# Designing a nanobody against the NrdR ATP-cone domain

The target is the ATP-cone domain of the transcriptional repressor NrdR from Koribacter versatilis.

Target sequence: YMVVKKDGRRERFDRQKVLNGLMRACEKRPVSIGKLEAIVNEAETFVIDSPERERRTSEIGQLIMEHLKKYDKVAYVRFASVYLDFKDVRE

Starting nanobody, numbered sequentially along the chain: QVQLQESGGGLVQAGGSLRLSCAASGRNFSNYIMGWYRQAPGKERELVATILNEEFIVYADSVRGRFTIARDNAKNTVYLQMNSLNPEDTAVYYCNAQIFSAVSGRFYHYWGQGTQVTVSS

Backbone model:
Amino acid sequence: YMVVKKDGRRERFDRQKVLNGLMRACEKRPVSIGKLEAIVNEAETFVIDSPERERRTSEIGQLIMEHLKKYDKVAYVRFASVYLDFKDVRE
Amino acid sequence: QVQLQESGGGLVQAGGSLRLSCAASGRNFSNYIMGWYRQAPGKERELVATILNEEFIVYADSVRGRFTIARDNAKNTVYLQMNSLNPEDTAVYYCNAQIFSAVSGRFYHYWGQGTQVTVSS
């Protein structure tokens, strides 16, 4: 299963990479590891369910951020600050 | 590294308004996540509002619709406009700055000294 970066490159979906990013954003935040794993599962399902077996990084990032915002608003903004390249180029 | 100085606190009657300012010194202000937190006596410090840029702004549920956070990157300043104040808003308000370091893989946090806001009934 493939993730399409904003520059057109394709790479395999990496659960641990996503989980590590979430863990960095949630450092010292009251969000359990189980909730972060649930977000990773949703992201993986989103990639697997794609008609062409690939998703853009920006779509995956948006899904992750929507779930994360429900759990912790600070972690949400932190994740955005580090992983803005999930989105299309701004400006 | 950034140093933060709050101003604009004070005593106000319920229903009134105040505007807090936080002046930041240091480089790369636009790269920081800026925010306001508050701590009432006997309570834990809690988020009020945080801003990365115009697209990423969040508020605590208790202040949504009454408070507005804004930043002016040209002046290295973040503001909190507080309207419709009630006694439960009484607290010390702290400016916060956070930045991610790719070298360490950590978020670094900086705090101001705080400014008192007191809302009388």

All structures here are computed, and every outcome reflects a predicted interface score rather than a measured affinity.

## F100W

The predicted effect of this swap in the nanobody's CDR3 is neutral. F100 rests against the target's helical residues R24 and V82, and tryptophan keeps the same partners. The site evidently has room for a larger ring but offers it nothing new, so the starting sequence remains the working design.

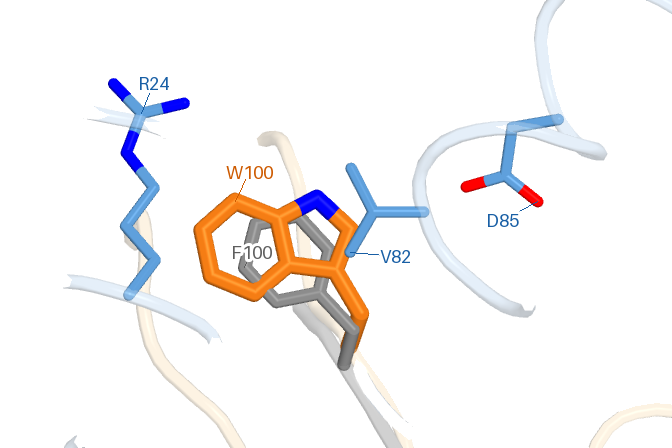
F100W beside target R24 and V82, with the old side chain gray, the new one orange and target residues blue. Only one of the repeated predictions is pictured each time, with dashes for its possible hydrogen bonds; the text follows the consensus of the predictions, so the two can differ.

## F56Y + V58A + R106L

This variant scores level with the working design and is set aside. In CDR2, tyrosine at 56 keeps target M65 and A80 but loses Y76 and L84, while alanine at 58 keeps K73 and Y76 but falls short of V77. In CDR3, leucine gives up R106's salt bridge to target E27. These contacts seem dispensable here, although the swaps could be offsetting one another.

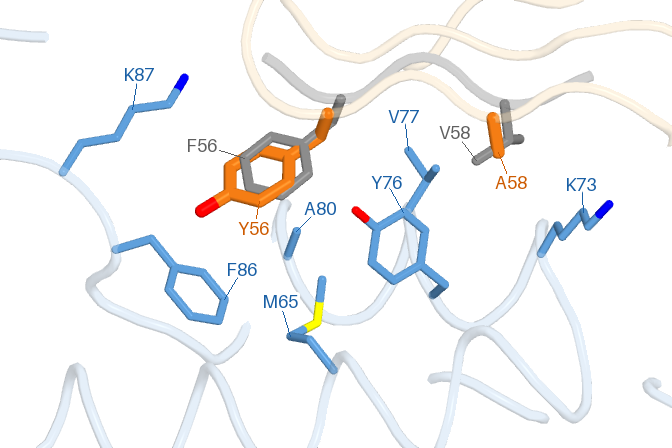
F56Y and V58A with target M65, K73, Y76, V77 and A80.

## F107W

The predicted effect is positive, and the variant becomes the working design. F107, in CDR3, lies against target R78 and V82. Tryptophan retains both, extends to the loop residue E27 and donates a hydrogen bond to the backbone of target R24, while its own backbone hydrogen bonds to E27. The likely advantage is that an indole combines a broad packing face with an NH donor, which phenylalanine lacks.

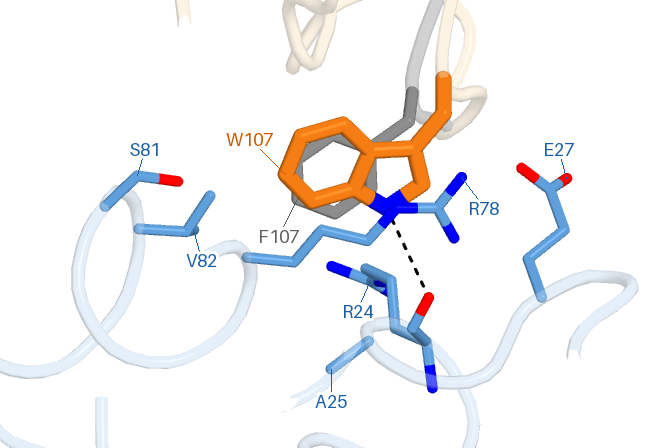
F107W with target R24, E27, R78 and V82.

## L52D + V58A + F100L

By the score, this combination is inferior, and it is dropped. Aspartate at CDR2 position 52 trades leucine's packing against target A80 and S81 for a salt bridge to K87. A58 again loses V77, and the nanobody's F56 loses Y76, while L100 still meets R24 and V82. The new ion pair may be poor compensation for thinner nonpolar packing along the helix, but the cost cannot be assigned to one swap.

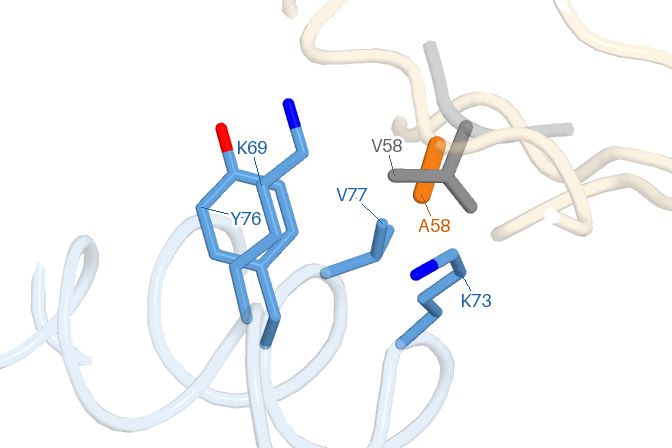
V58A with target K73, Y76 and V77.

## T50S + L52A + F56I

These CDR2 swaps leave the score essentially unchanged, so the working design stays. S50 only grazes target V77, which threonine contacted properly, and A52 leaves A80 and just brushes V77 and S81. Isoleucine at 56 gives up M65 and Y76 but sits against V77 and A80. It may be covering some of the hydrophobic surface that its shortened neighbours vacate.

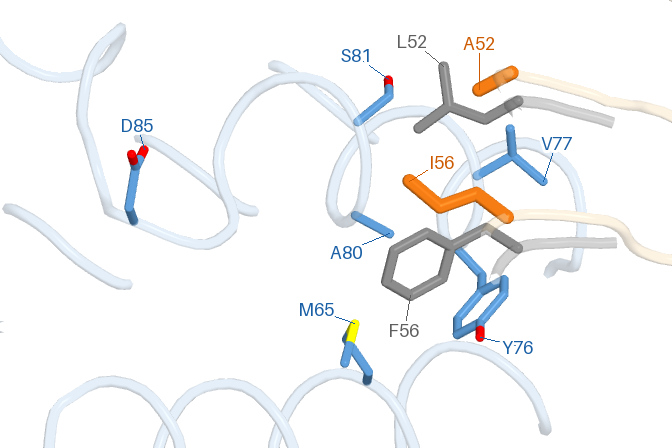
F56I and L52A with target M65, Y76, V77, A80 and S81.

## A102R

The predicted effect is neutral, and the swap is not kept. A102, in CDR3, has no persistent contact with the target, whereas arginine reaches far enough to hydrogen bond to the backbone of V82 and lie against F86. Ordering and desolvating a long charged side chain may cost about as much as those contacts return.

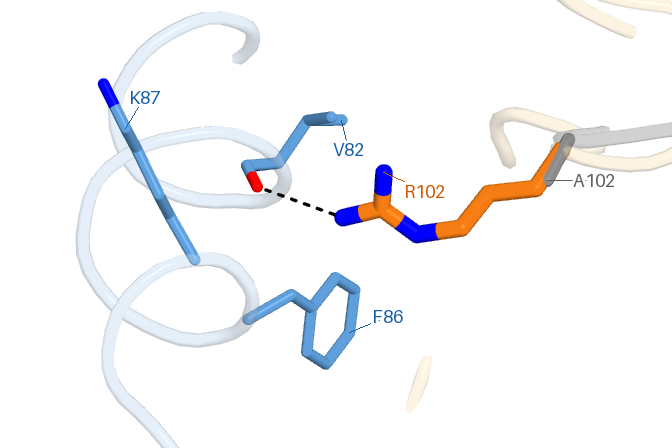
A102R with target V82, F86 and K87.

## F100L

Tested alone, this swap is neither superior nor inferior by the score, and F100 stays. Leucine holds on to target R24 but no longer reaches V82. With tryptophan also tolerated, position 100 appears to accept hydrophobic side chains of different sizes, aromatic or not.

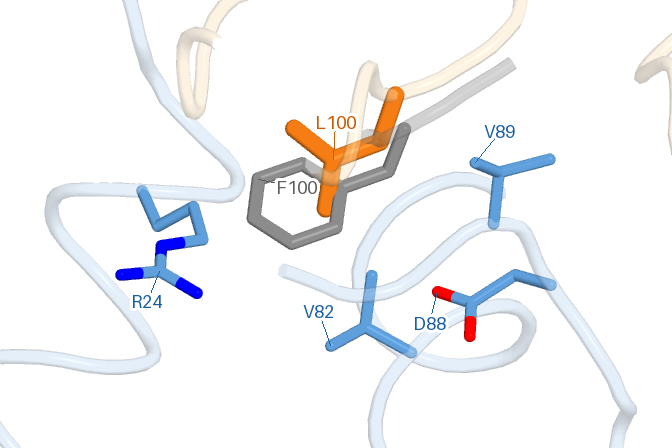
F100L with target R24 and V82.

## F100E

Here the predicted effect is strongly negative, and the swap is discarded. The variant cannot be placed on the target with confidence, so its contacts are unknown. One might expect glutamate to pair with target R24, but the phenylalanine it replaces provides packing against R24 and V82. Putting a carboxylate on that partly nonpolar surface is probably costly, which fits the tolerance for leucine and tryptophan.

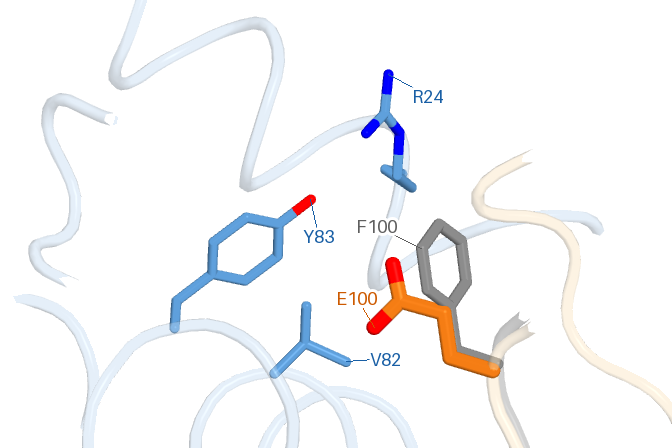
F100E laid onto the working design's pose, with target R24, V82 and Y83.

## V58I + Y59W + F100L

The variant is inferior by the score and is not carried forward. I58 keeps target K73, Y76 and V77 and adds K69. W59 preserves the backbone hydrogen bond that tyrosine made to K73, and L100 meets R24 and V82. Nothing in these contacts explains the decline. Since F100L is neutral alone, suspicion falls on the bulkier CDR2 residues or on the combination.

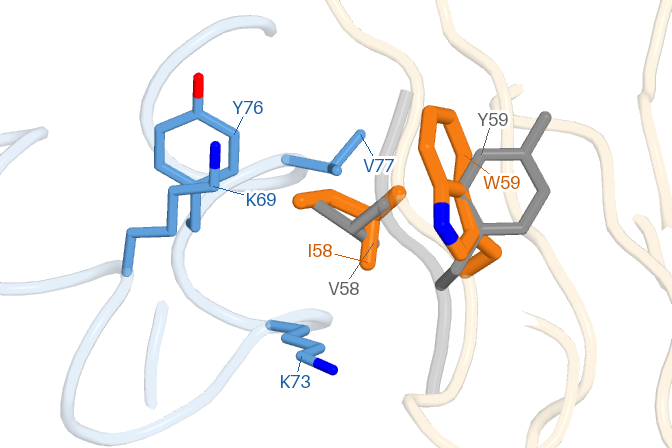
V58I and Y59W with target K69, K73, Y76 and V77.

## Q98Y

This single swap has a large negative predicted effect, so Q98 stays. The glutamine, near the base of CDR3, hydrogen bonds to target R78. Tyrosine loses that bond and settles against V74 instead. R78 also contacts the nanobody's I33, W107 and H109, so it likely benefits from a compact polar partner in these close quarters, a role a bulky ring fills poorly.

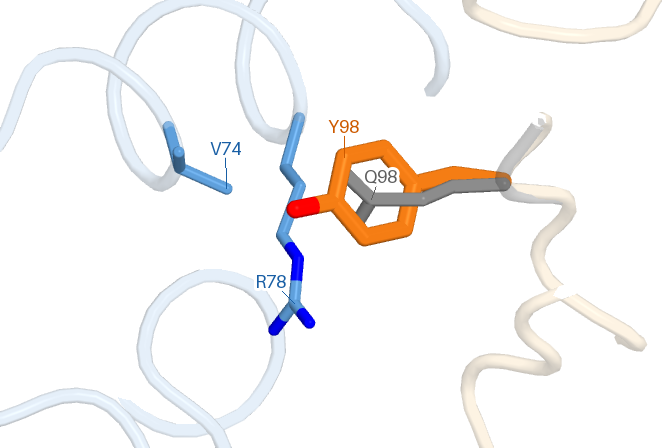
Q98Y with target V74 and R78.

## L52I

Conservative as the swap is, its predicted effect is negative, and leucine is retained. Isoleucine keeps target A80 and S81 and adds V77, while the nanobody's F56 exchanges M65 for V77. Branching closer to the backbone may nudge the CDR2 side chains into a less comfortable arrangement, though the contacts alone do not establish the cause.

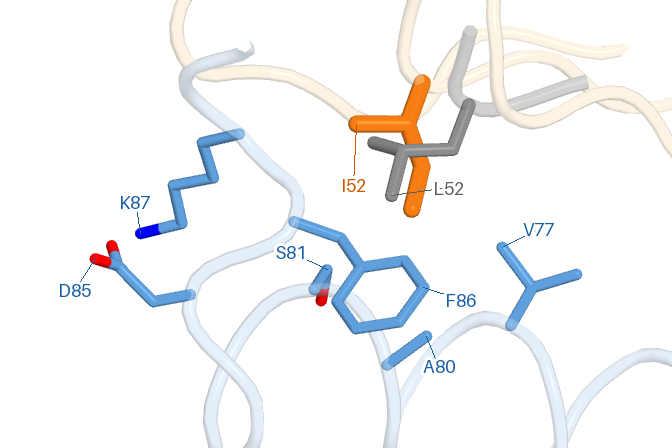
L52I with target V77, A80 and S81.

## L52T + V58W + W107V

This variant is far inferior by the score and is discarded. No reliable pose emerges, so we can reason only from the working design. Valine cannot supply W107's reach or its side-chain hydrogen bond to the backbone of target R24. Threonine offers A80 and S81 less nonpolar surface, and tryptophan at 58 may crowd K73, Y76 and V77. Any of these could contribute.

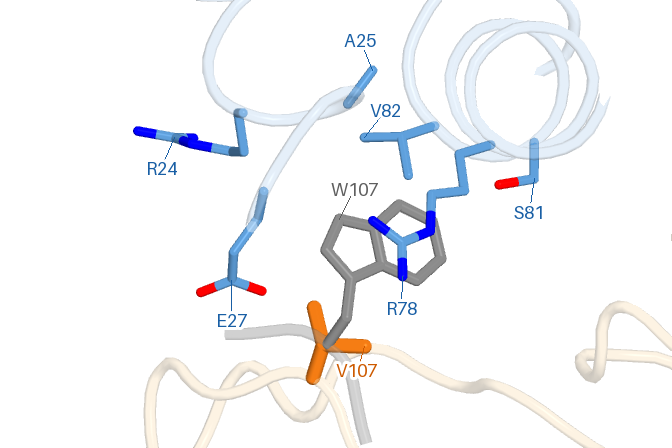
W107V laid onto the working design's pose, with target R24, E27, R78 and V82.

## L52A + F56A + R106G

Together these swaps have a strongly negative predicted effect, and none is kept. A52 retains only target S81, A56 makes glancing contact with V77 and A80, and the nanobody's F100 loses V82. R106 already has little contact with E27 in the working design, so glycine sacrifices little directly, though it may loosen CDR3. L52A was tolerated alongside T50S and F56I, which suggests that stripping both 52 and 56 leaves too little hydrophobic cover on the helix.

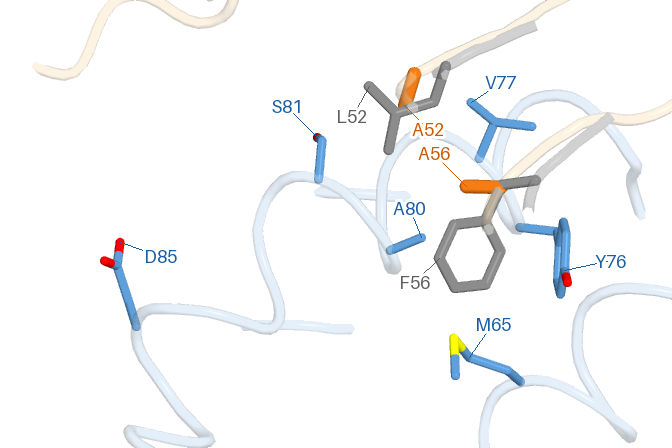
F56A and L52A with target M65, Y76, V77, A80 and S81.

## I33R + F100K + R106Y

The score marks this variant as far inferior, and the working design stands. Its placement is too uncertain to read contacts from. I33, in CDR1, normally lies against target V77, R78 and S81, and F100 against R24 and V82. The swaps would put positive charges on both packing sites, each beside a target arginine. Repulsion and charge burial are plausible causes, although R106Y cannot be excluded.

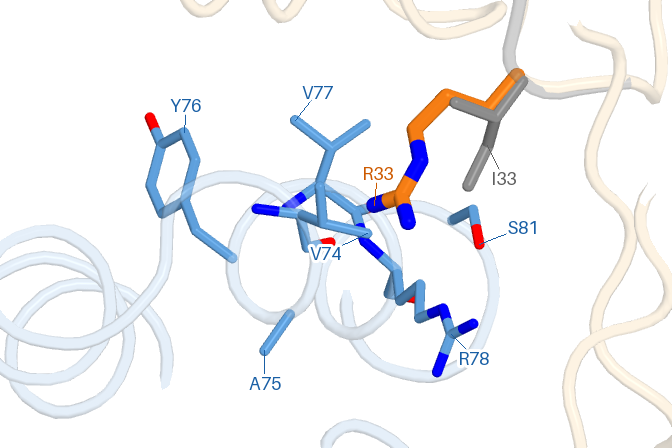
I33R laid onto the working design's pose, with target V77, R78 and S81.

## I33Q + Q98M + R106N

The predicted effect is sharply negative, and this set is dropped too. Again the modelled complex is unreliable. Glutamine makes position 33 polar where isoleucine covered target V77, methionine cannot reproduce Q98's hydrogen bond to R78, and asparagine shortens a side chain that scarcely reached E27. The result agrees with Q98Y in pointing to the surroundings of R78, but isolates no swap.

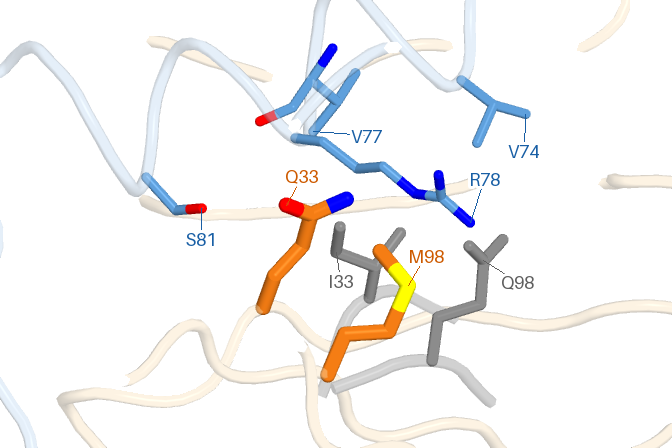
I33Q and Q98M with target V74, V77, R78 and S81.

## F56I + V58A + R106H

This variant is superior by the score and becomes the working design. I56 leaves target M65 and lies along Y76, V77 and A80, picking up the valine that A58 releases. A58 keeps K73 and Y76. Histidine at 106 both hydrogen bonds to E27 and packs against it, where arginine had become marginal. F56I and V58A have each appeared in neutral variants, so the gain could come from their complementary fit, from the histidine, or from both.

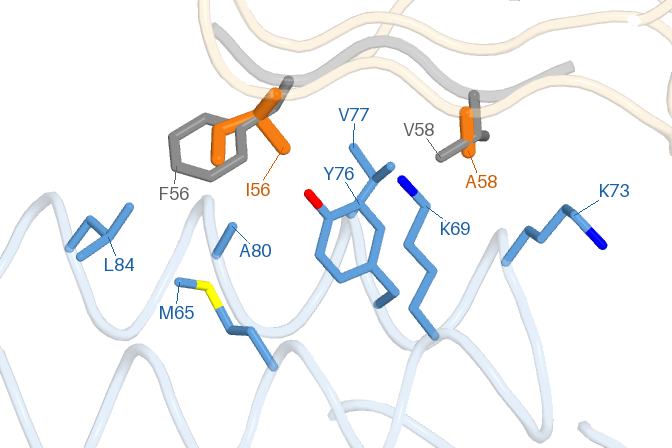
F56I and V58A with target M65, K73, Y76, V77 and A80.

## I56F + H106R + W107F

Restoring these starting residues has a negative predicted effect, so the working design is kept. F56 returns to target M65, A80 and L84, leaving Y76 and V77. R106 regains its salt bridge to E27 but also comes near the like-charged K28. F107 keeps R78 and V82 while losing the hydrogen bonds to R24 and E27. This agrees with the earlier gain from F107W alone, though the other reversions may share the cost.

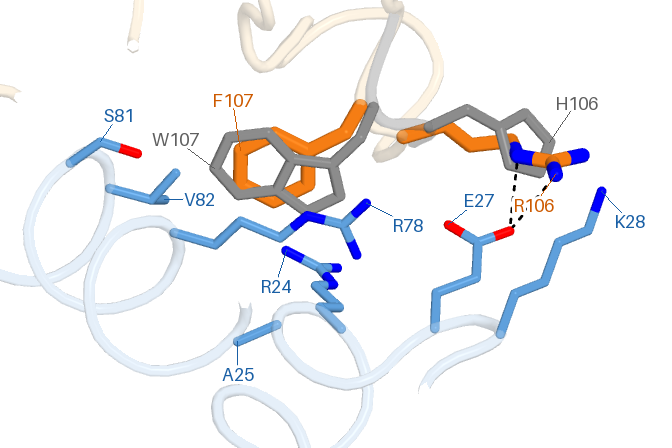
W107F and H106R with target R24, E27, K28, R78 and V82.

## The best design and what the target favors

The best design carries F56I + V58A + R106H + F107W. It is far superior to the start by the score, and its interface is predicted with confidence.

Final sequence: QVQLQESGGGLVQAGGSLRLSCAASGRNFSNYIMGWYRQAPGKERELVATILNEEIIAYADSVRGRFTIARDNAKNTVYLQMNSLNPEDTAVYYCNAQIFSAVSGHWYHYWGQGTQVTVSS

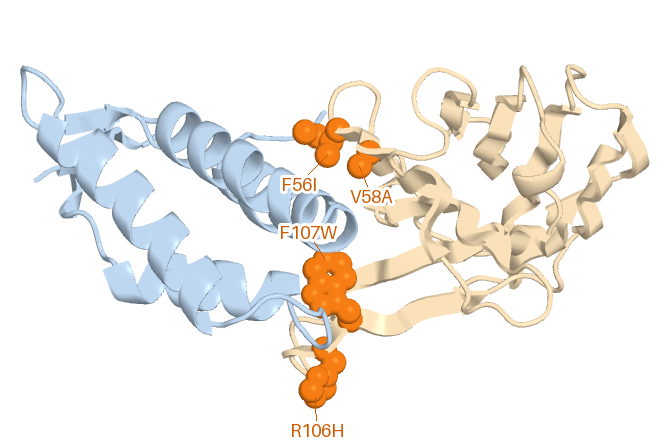
The final complex, with the target pale blue, the nanobody pale orange and side chains that differ from the start as orange spheres.

The predictions favor hydrophobic cover along the target's helical surface from K73 to V82. The nanobody's I33, T50 and I56 meet V77, L52 meets A80 and S81, and alanine suffices at 58 beside K73 and Y76. Framework L47 contacts V74 and D61 forms a salt bridge with K73, though neither was varied.

In CDR3, the predictions favor glutamine at 98, which joins H109 in hydrogen bonding to target R78, and a hydrophobic residue at 100 against R24 and V82. Tryptophan at 107 is the one gain isolated by a single swap, combining packing with hydrogen bonds to the R24 backbone and E27. Histidine at 106 also suits E27, although its benefit is seen only in combination.

The predictions argue against glutamate at 100, tyrosine at 98 and isoleucine at 52. On evidence from combined swaps, they also discourage charged or polar residues at 33, aspartate at 52, extra bulk at 58, and reducing both 52 and 56 to alanine.